HU-alpha is a small bacterial protein that binds DNA and helps compact the chromosome. The site considered here combined a partly hydrophobic helical surface with an adjoining loop and strand.

Target sequence: MKKLELVREIAKTTNMTQTQASQALDATLTIIKEALKNKDDVRLVGFGSFKVNTRKARTGVNPQTKKPMNIAASNVAKFVPGKELREMVNNKTATNNTTTNKKTTTTKKTNKK

Starting minibinder, 78 residues: SKSFLEYVKEYLLRNFDKKDAASQALILAYVAMAAEGVESKEAYELRKKIVEAAKNKNRKEFERYMDEFVKLVEEEAQ

Here is the predicted structure of the unmutated complex.
Amino acid sequence: MKKLELVREIAKTTNMTQTQASQALDATLTIIKEALKNKDDVRLVGFGSFKVNTRKARTGVNPQTKKPMNIAASNVAKFVPGKELREMVNNKTATNNTTTNKKTTTTKKTNKK
Amino acid sequence: SKSFLEYVKEYLLRNFDKKDAASQALILAYVAMAAEGVESKEAYELRKKIVEAAKNKNRKEFERYMDEFVKLVEEEAQ
Repeated sequence: MKKLELVREIAKTTNMTQTQASQALDATLTIIKEALKNKDDVRLVGFGSFKVNTRKARTGVNPQTKKPMNIAASNVAKFVPGKELREMVNNKTATNNTTTNKKTTTTKKTNKK
Repeated sequence: SKSFLEYVKEYLLRNFDKKDAASQALILAYVAMAAEGVESKEAYELRKKIVEAAKNKNRKEFERYMDEFVKLVEEEAQ
């Protein structure tokens, strides 16, 4: 799903114009990016959290040269799914156990040899 | 650390003097309610007052209603 397709679905679901839906999505993403730039978490109820993991600079030893080496600090943005989202994804996987049209038809008919 | 609602408030206040401030307030207050799972009549009424304050270019009322909105939505949220 591309961004424009997401905007269209938002507009349809909320009964707003595509322009309003695009503005809402863009502003939301901008605000999340601003929070993460400041190392603030964004917790979204029923969905999950956006976080930044900070890895501090440190000194190690190069095992080849036996000399000290610096390991630079870094920041990694990540999404941590909430409990509800994790369960939803697994329920979709459980529903796939009844795979009716594609797997059942193809597997049983073609490879009984 | 600062909540998503506080970031929304600061964004809207920062952009208050722009021509699209009222439409942004309309959209972003709804997004904040949706993100927190809040759909109360009181929250919708405060959103309406925020939008009207932006249309009237009344920064003092806008900020006051935004503060009330953030407090209400946080209280109603989990």

All structures and binding outcomes described here came from computation, not measurement.

In the binder's first helix, Phe4, Tyr7, Val8 and Tyr11 surrounded target Ile31. Phe4 also reached target Val42 and Leu44, Tyr7 hydrogen-bonded to target Asn38 and Asp40, and Arg14 formed a salt bridge with target Glu34. In the second helix, Ile27 and Leu28 lay against the helical surface, while Ala35 shared a backbone hydrogen bond with target Val45. Each variant was made from, and compared with, the best binder so far, called the reference.

The first variant combined Tyr7Asp, Arg14Glu, Ile27Arg and Leu28Tyr. Predicted binding was greatly diminished, and the starting design remained the reference. No reliable pose emerged. Plausibly, the new carboxylates were repelled by target Asp40 and Glu34, although two aliphatic contact residues had also been replaced.

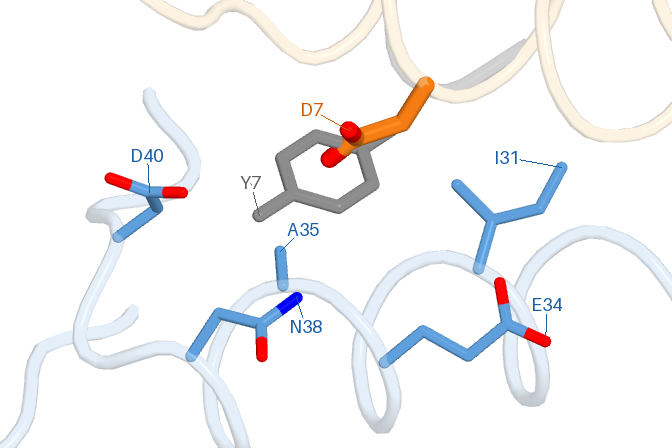
Tyr7Asp overlaid on the reference pose, with the old side chain gray, the new one orange, and target Ile31, Glu34, Asn38 and Asp40 blue. Only one of the repeated predictions is pictured each time, with dashes for its possible hydrogen bonds; the discussion ignores those that don't recur across predictions.

With Ser23Gln and Leu26Asn, binding was expected to increase, and this variant became the reference. In the second helix, the binder's longer Gln23 brushed target Gln20 as well as target Gln23, while Asn26 gave up leucine's marginal contact with target Gln20. Such small differences did not clearly explain the gain.

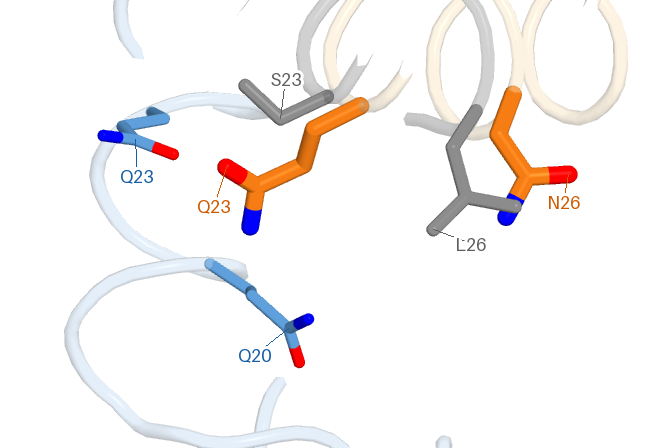
Ser23Gln and Leu26Asn with target Gln20 and Gln23.

What Glu36Ser, Lys48Arg and Val51Ala produced was tighter predicted binding, and all three were carried forward. Ser36 still grazed target Val45 but no longer Arg43, and binder Ile27 lost its packing against target Gln20. The other two mutations lay in the third helix, without lasting target contact, so the cause remained unclear.

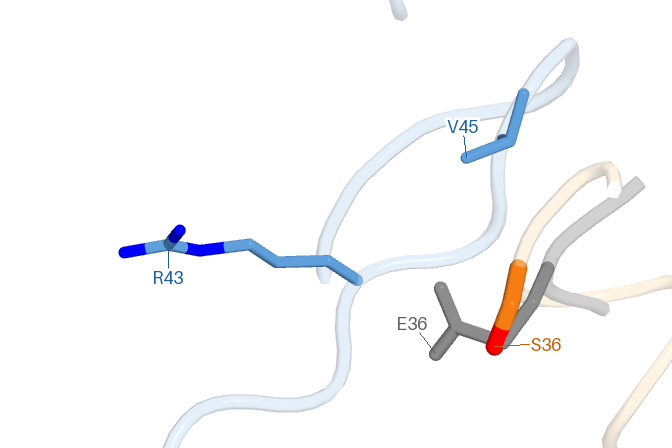
Glu36Ser with target Arg43 and Val45.

The variant Lys2Val, Tyr7Pro and Gly37Ala led to a large loss of predicted affinity and was discarded. It could not be placed reliably. Proline tends to disrupt helices and could not supply tyrosine's hydrogen bonds to target Asn38 and Asp40, making it a likely contributor, though the two loop mutations were not tested separately.

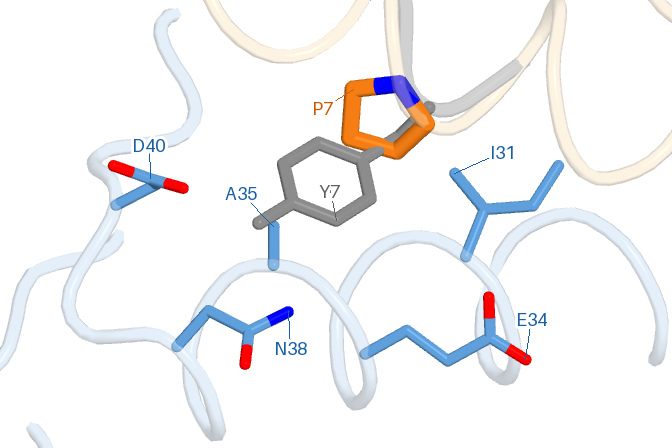
Tyr7Pro overlaid on the reference pose, with target Ala35, Asn38 and Asp40.

For Arg14Ala, Asp20Leu and Ala35Asp, modelled binding deteriorated sharply, and the reference stood. No dependable pose was found. Alanine could not maintain the salt bridge to target Glu34, and Asp35 may have brought a charge too close to the hydrophobic target residues Leu44 and Val45.

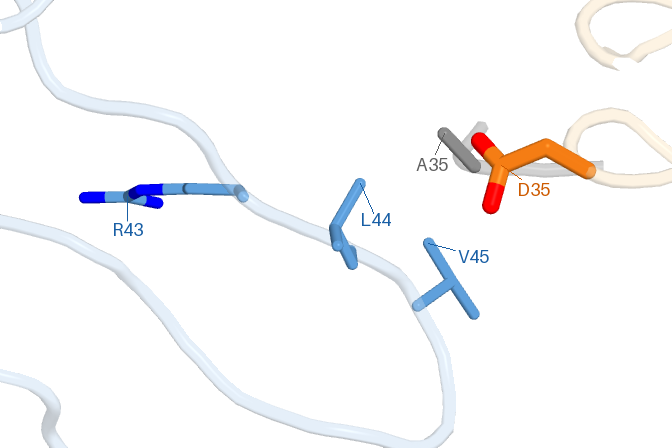
Ala35Asp with target Arg43, Leu44 and Val45.

Next came Lys2Arg, Tyr7Arg, Asp20Ser and Gly37Ala. Predicted binding was much reduced, and none was kept. Arginine might seem a natural partner for target Asp40, but the complex had no convincing arrangement. Opposite charge perhaps could not replace the fit of the tyrosine ring against target Glu34, Ala35 and Asp40.

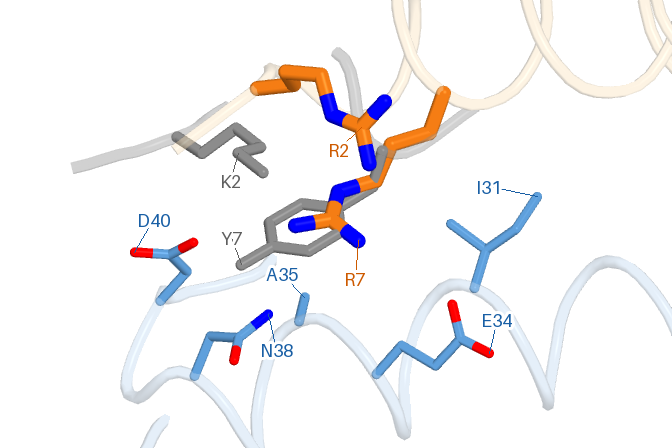
Tyr7Arg and Lys2Arg with target Glu34, Asn38 and Asp40.

Once Ser1Thr, Val8Tyr and Ser36Gln were introduced, binding was expected to fall far below that of the reference, which was retained. Thr1 still grazed target Asp40, Tyr8 still met target Ile31, and Gln36 gained a hydrogen bond to the backbone of target Arg43. However, binder Ile27 and Leu28 lost their packing against target Ala24 and Ile31, respectively. The bulky tyrosine may have wedged the second helix away.

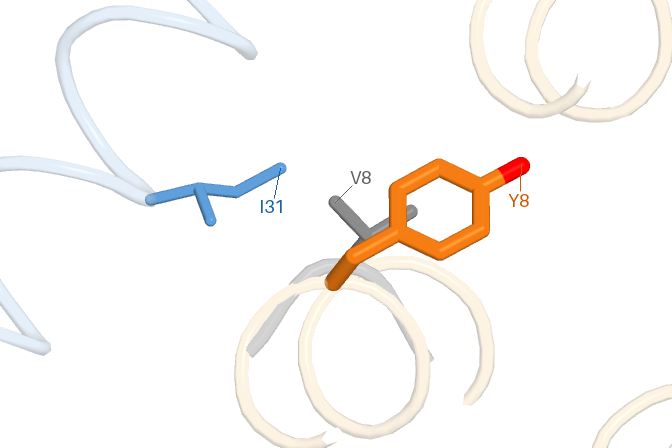
Val8Tyr with target Ile31, the reference binder overlaid on the variant's pose.

Asp20Thr, Ala32Gly and Tyr65Leu produced much weaker predicted binding and were set aside. Loop position 20 lost its faint contact with target Gln23, while positions 32 and 65 had no stable target contact before or after. The binder shifted: its Tyr7 and Gln23 gained packing, Ile27 moved from target Ala24 to Ala27, and Leu28 left target Ala27 and Ile31. Uncompensated loss of hydrophobic contact was one possible explanation.

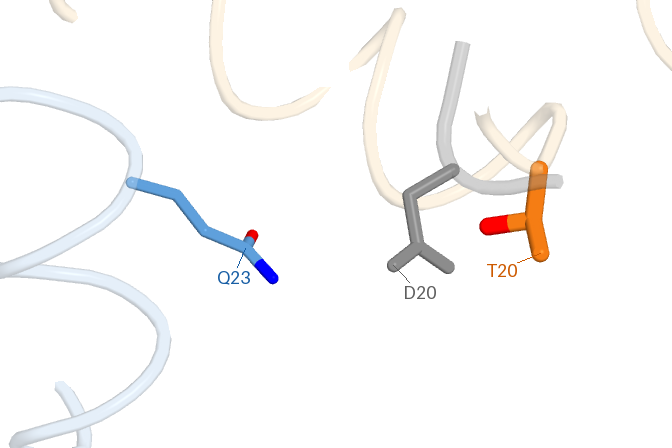
Asp20Thr with target Gln23.

The variant Tyr7Phe, Val8Tyr and Ile27Asn brought a steep loss of predicted affinity and was dropped. Without a trustworthy pose, three explanations remained open. Phenylalanine lacked tyrosine's hydrogen-bonding hydroxyl, Tyr8 added bulk beside target Ile31, and Asn27 put a polar group where isoleucine had covered target Ala24.

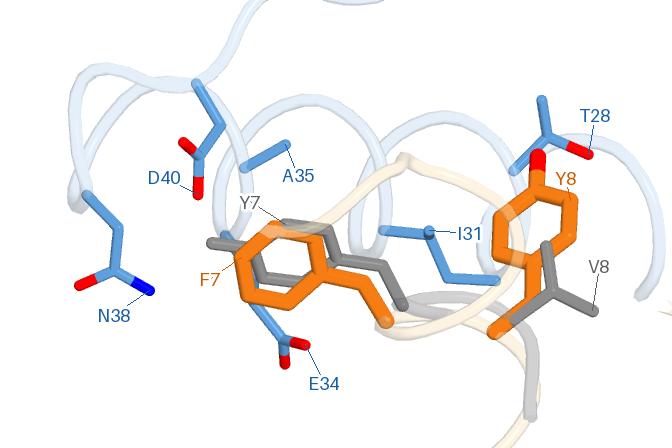
Tyr7Phe and Val8Tyr overlaid on the reference pose, with target Ile31, Asn38 and Asp40.

For Phe4Val, Tyr7Arg and Gln23Glu, computed binding worsened greatly, leaving the reference unchanged. The binder's placement was uncertain. Alongside a new charge in the second helix, the first helix had lost two aromatic rings, which probably left target Ile31, Ala35 and Val42 poorly covered.

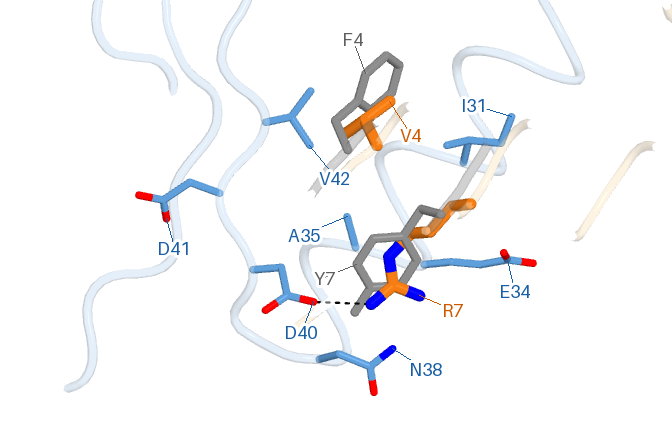
Tyr7Arg and Phe4Val with target Ile31, Ala35, Asp40 and Val42.

Tyr7Trp and Ala34Asp were then examined. They diminished predicted binding and were not adopted. Trp7 occupied tyrosine's patch and kept the hydrogen bond to target Asp40, but lost the one to Asn38. Asp34, like alanine before it, only skimmed target Val45. Either the missing bond or a charge beside that nonpolar residue could have outweighed binder Phe4's regained contact with target Leu44.

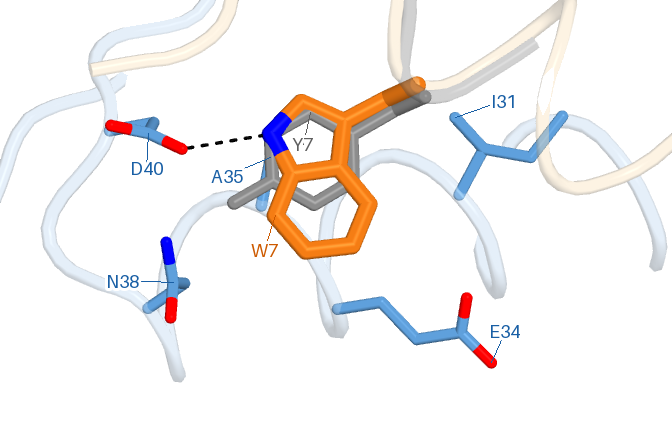
Tyr7Trp with target Glu34, Ala35, Asn38 and Asp40.

With Ser1Arg, Phe4Met and Arg14Lys, binding was expected to decrease, so the reference stayed. Arg1 engaged the target loop far more than serine had, hydrogen-bonding to its Lys39 backbone, resting on Asp40 and pairing with Asp41. Yet Met4 kept target Val42 while losing Ile31, and Lys14 did not preserve the bridge to target Glu34. New bonds from a presumably flexible terminus apparently could not repay those losses.

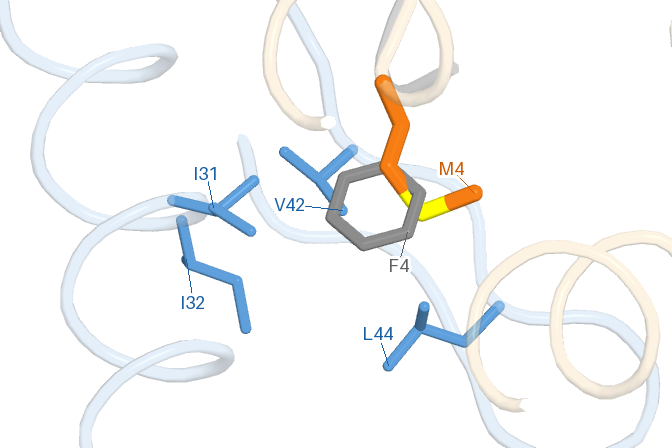
Phe4Met with target Ile31, Ile32, Val42 and Leu44.

What Gln23Ser and Ala35Phe produced was weaker modelled binding, and neither was retained. Phe35 preserved the backbone bond to target Val45 and added packing against target Thr28 and Leu44, while Ser23 lost a light contact with target Gln23. The contacts did not readily account for the decline, although the serine reversed part of an earlier favorable pair.

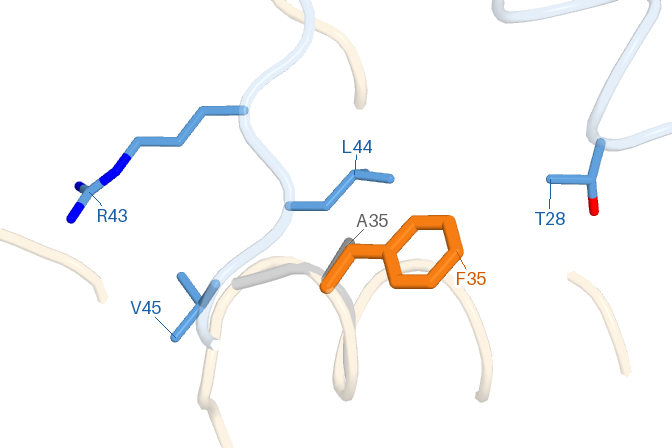
Ala35Phe with target Thr28, Leu44 and Val45.

The variant Phe4Glu, Leu28Glu and Ser36Val gave a large predicted affinity loss and was rejected. No credible pose resulted. Phe4 and Leu28 had both covered target Ile31, and burying carboxylates there would probably have meant shedding their water with little in return.

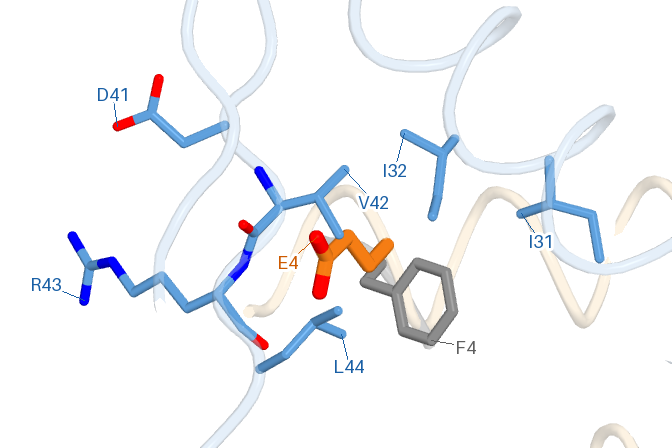
Phe4Glu overlaid on the reference pose, with target Ile31, Val42 and Leu44.

For Val8Ala, Tyr30Leu, Ala32Gly and Tyr65Leu, predicted binding improved, making this the new reference. Tyr30 had made no lasting target contact, whereas Leu30 settled against the nonpolar target residues Ile10 and Ala24. Ala8 still reached target Ile31, and positions 32 and 65 remained off the interface. As the pose shifted, binder Phe4 gained target Ile32 and Leu44, and binder Gln23 hydrogen-bonded to target Gln23.

Binder Leu28 left target Ala27 and Ile31, just as when Ala32Gly and Tyr65Leu had accompanied Asp20Thr. This time the new hydrophobic contacts may have compensated, though no single mutation could be credited.

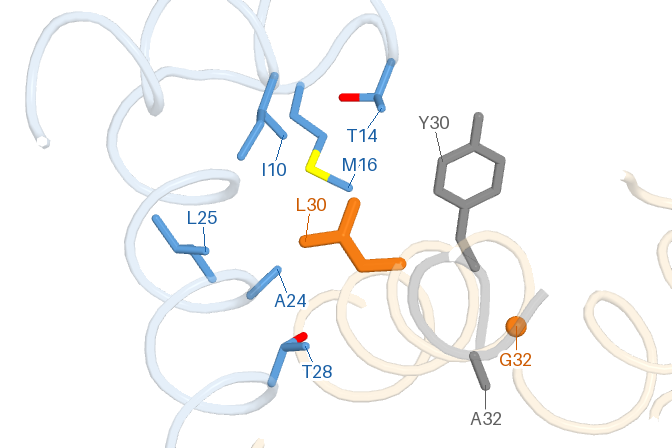
Tyr30Leu and Ala32Gly with target Ile10, Ala24 and Thr28, the earlier binder overlaid on the variant's pose.

Ala29Leu, Ala34Val and Phe69Trp were examined together. Predicted binding was enhanced, and all three entered the reference. Leu29 reached target Thr14 and Met16, which alanine had not engaged, and Val34 turned a glancing contact with target Leu44 into packing. Binder Leu30 also gained target Leu25, while position 69 in the fourth helix stayed out of the interface. The larger aliphatic side chains plausibly filled gaps along the second helix.

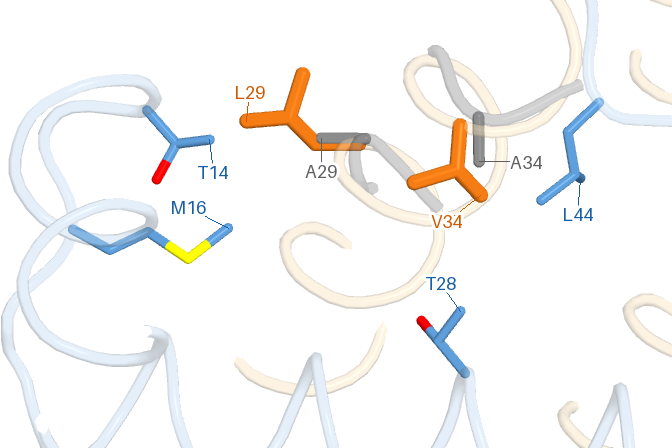
Ala34Val and Ala29Leu with target Thr14, Met16, Thr28 and Leu44.

Once Phe4Gln, Tyr7Trp and Arg14Ala were introduced, binding was expected to drop steeply, and the variant was discarded. Its pose was unresolved. The mutations probably weakened three anchors together: the hydrophobic fit around target Ile31 and Val42, the hydrogen bond to target Asn38, and the salt bridge to target Glu34.

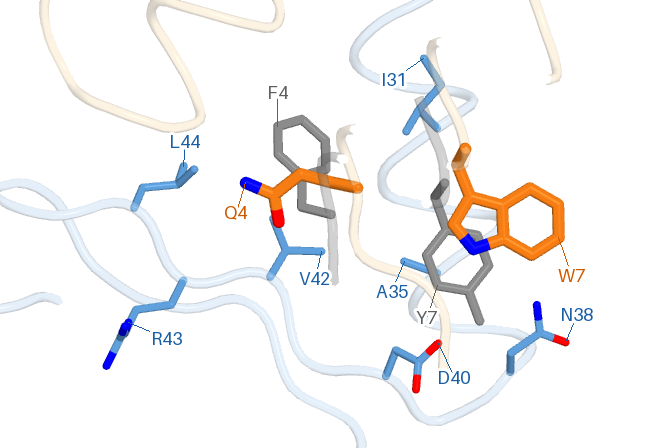
Tyr7Trp and Phe4Gln with target Ile31, Asn38, Asp40 and Val42.

Leu30Val, Glu39Asp and Tyr44Arg produced essentially unaltered predicted binding, so the reference was kept. The shorter Val30 held target Ala24 but lost Ile10 and Leu25, while binder Gln23 gained packing against target Gln23. Binder positions 39 and 44 made no stable target contact in either form. Leucine's full reach thus seemed dispensable, at least in this combination.

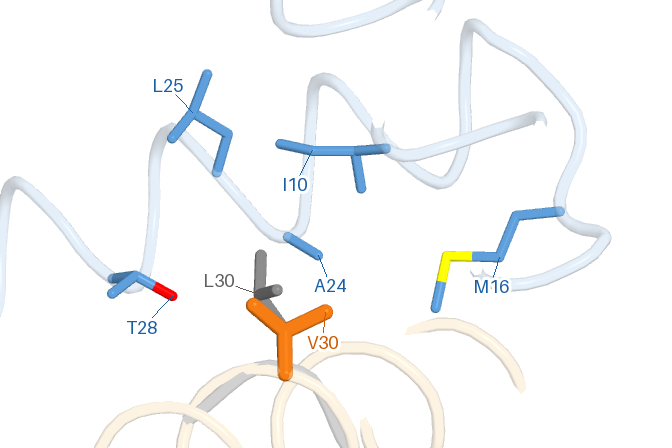
Leu30Val with target Ile10, Ala24 and Leu25.

The best design overall carried Val8Ala, Ser23Gln, Leu26Asn, Ala29Leu, Tyr30Leu, Ala32Gly, Ala34Val, Glu36Ser, Lys48Arg, Val51Ala, Tyr65Leu and Phe69Trp. It was predicted to bind far better than the starting design, with a confidently modelled interface.

Final sequence: SKSFLEYAKEYLLRNFDKKDAAQQANILLLVGMVASGVESKEAYELRRKIAEAAKNKNRKEFERLMDEWVKLVEEEAQ

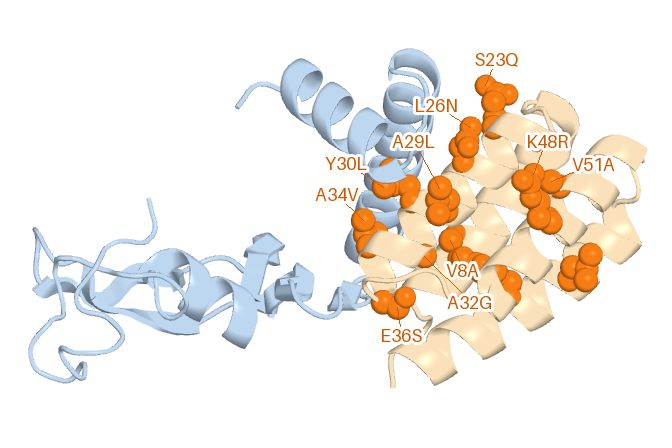
The whole final complex, with the target pale blue, the binder pale orange, and side chains that differ from the start as orange spheres.

Against this target, the predictions favored three anchors on the binder's first helix: phenylalanine at 4 against target Ile31, Ile32, Val42 and Leu44; tyrosine at 7, bonding to target Asn38 and Asp40; and arginine at 14, paired with target Glu34. Every variant that replaced one fared worse, even with a similar residue, though always alongside other mutations. Binder Tyr11 and a small side chain at 8 completed the cover of target Ile31.

Along the second helix, they favored aliphatic residues: leucine at 29 against target Thr14 and Met16, leucine or valine at 30 against target Ala24, and valine at 34 against target Leu44, supported by binder Ile27 and Val31. The binder's polar Gln23 and Asn26 sat at one end of this strip, and its Ala35 bonded to the backbone of target Val45 at the other. The predictions disfavored combinations that put charges on the hydrophobic face, added aromatic bulk at binder positions 8 or 35, or traded the first helix's anchors for extra contacts at the edge.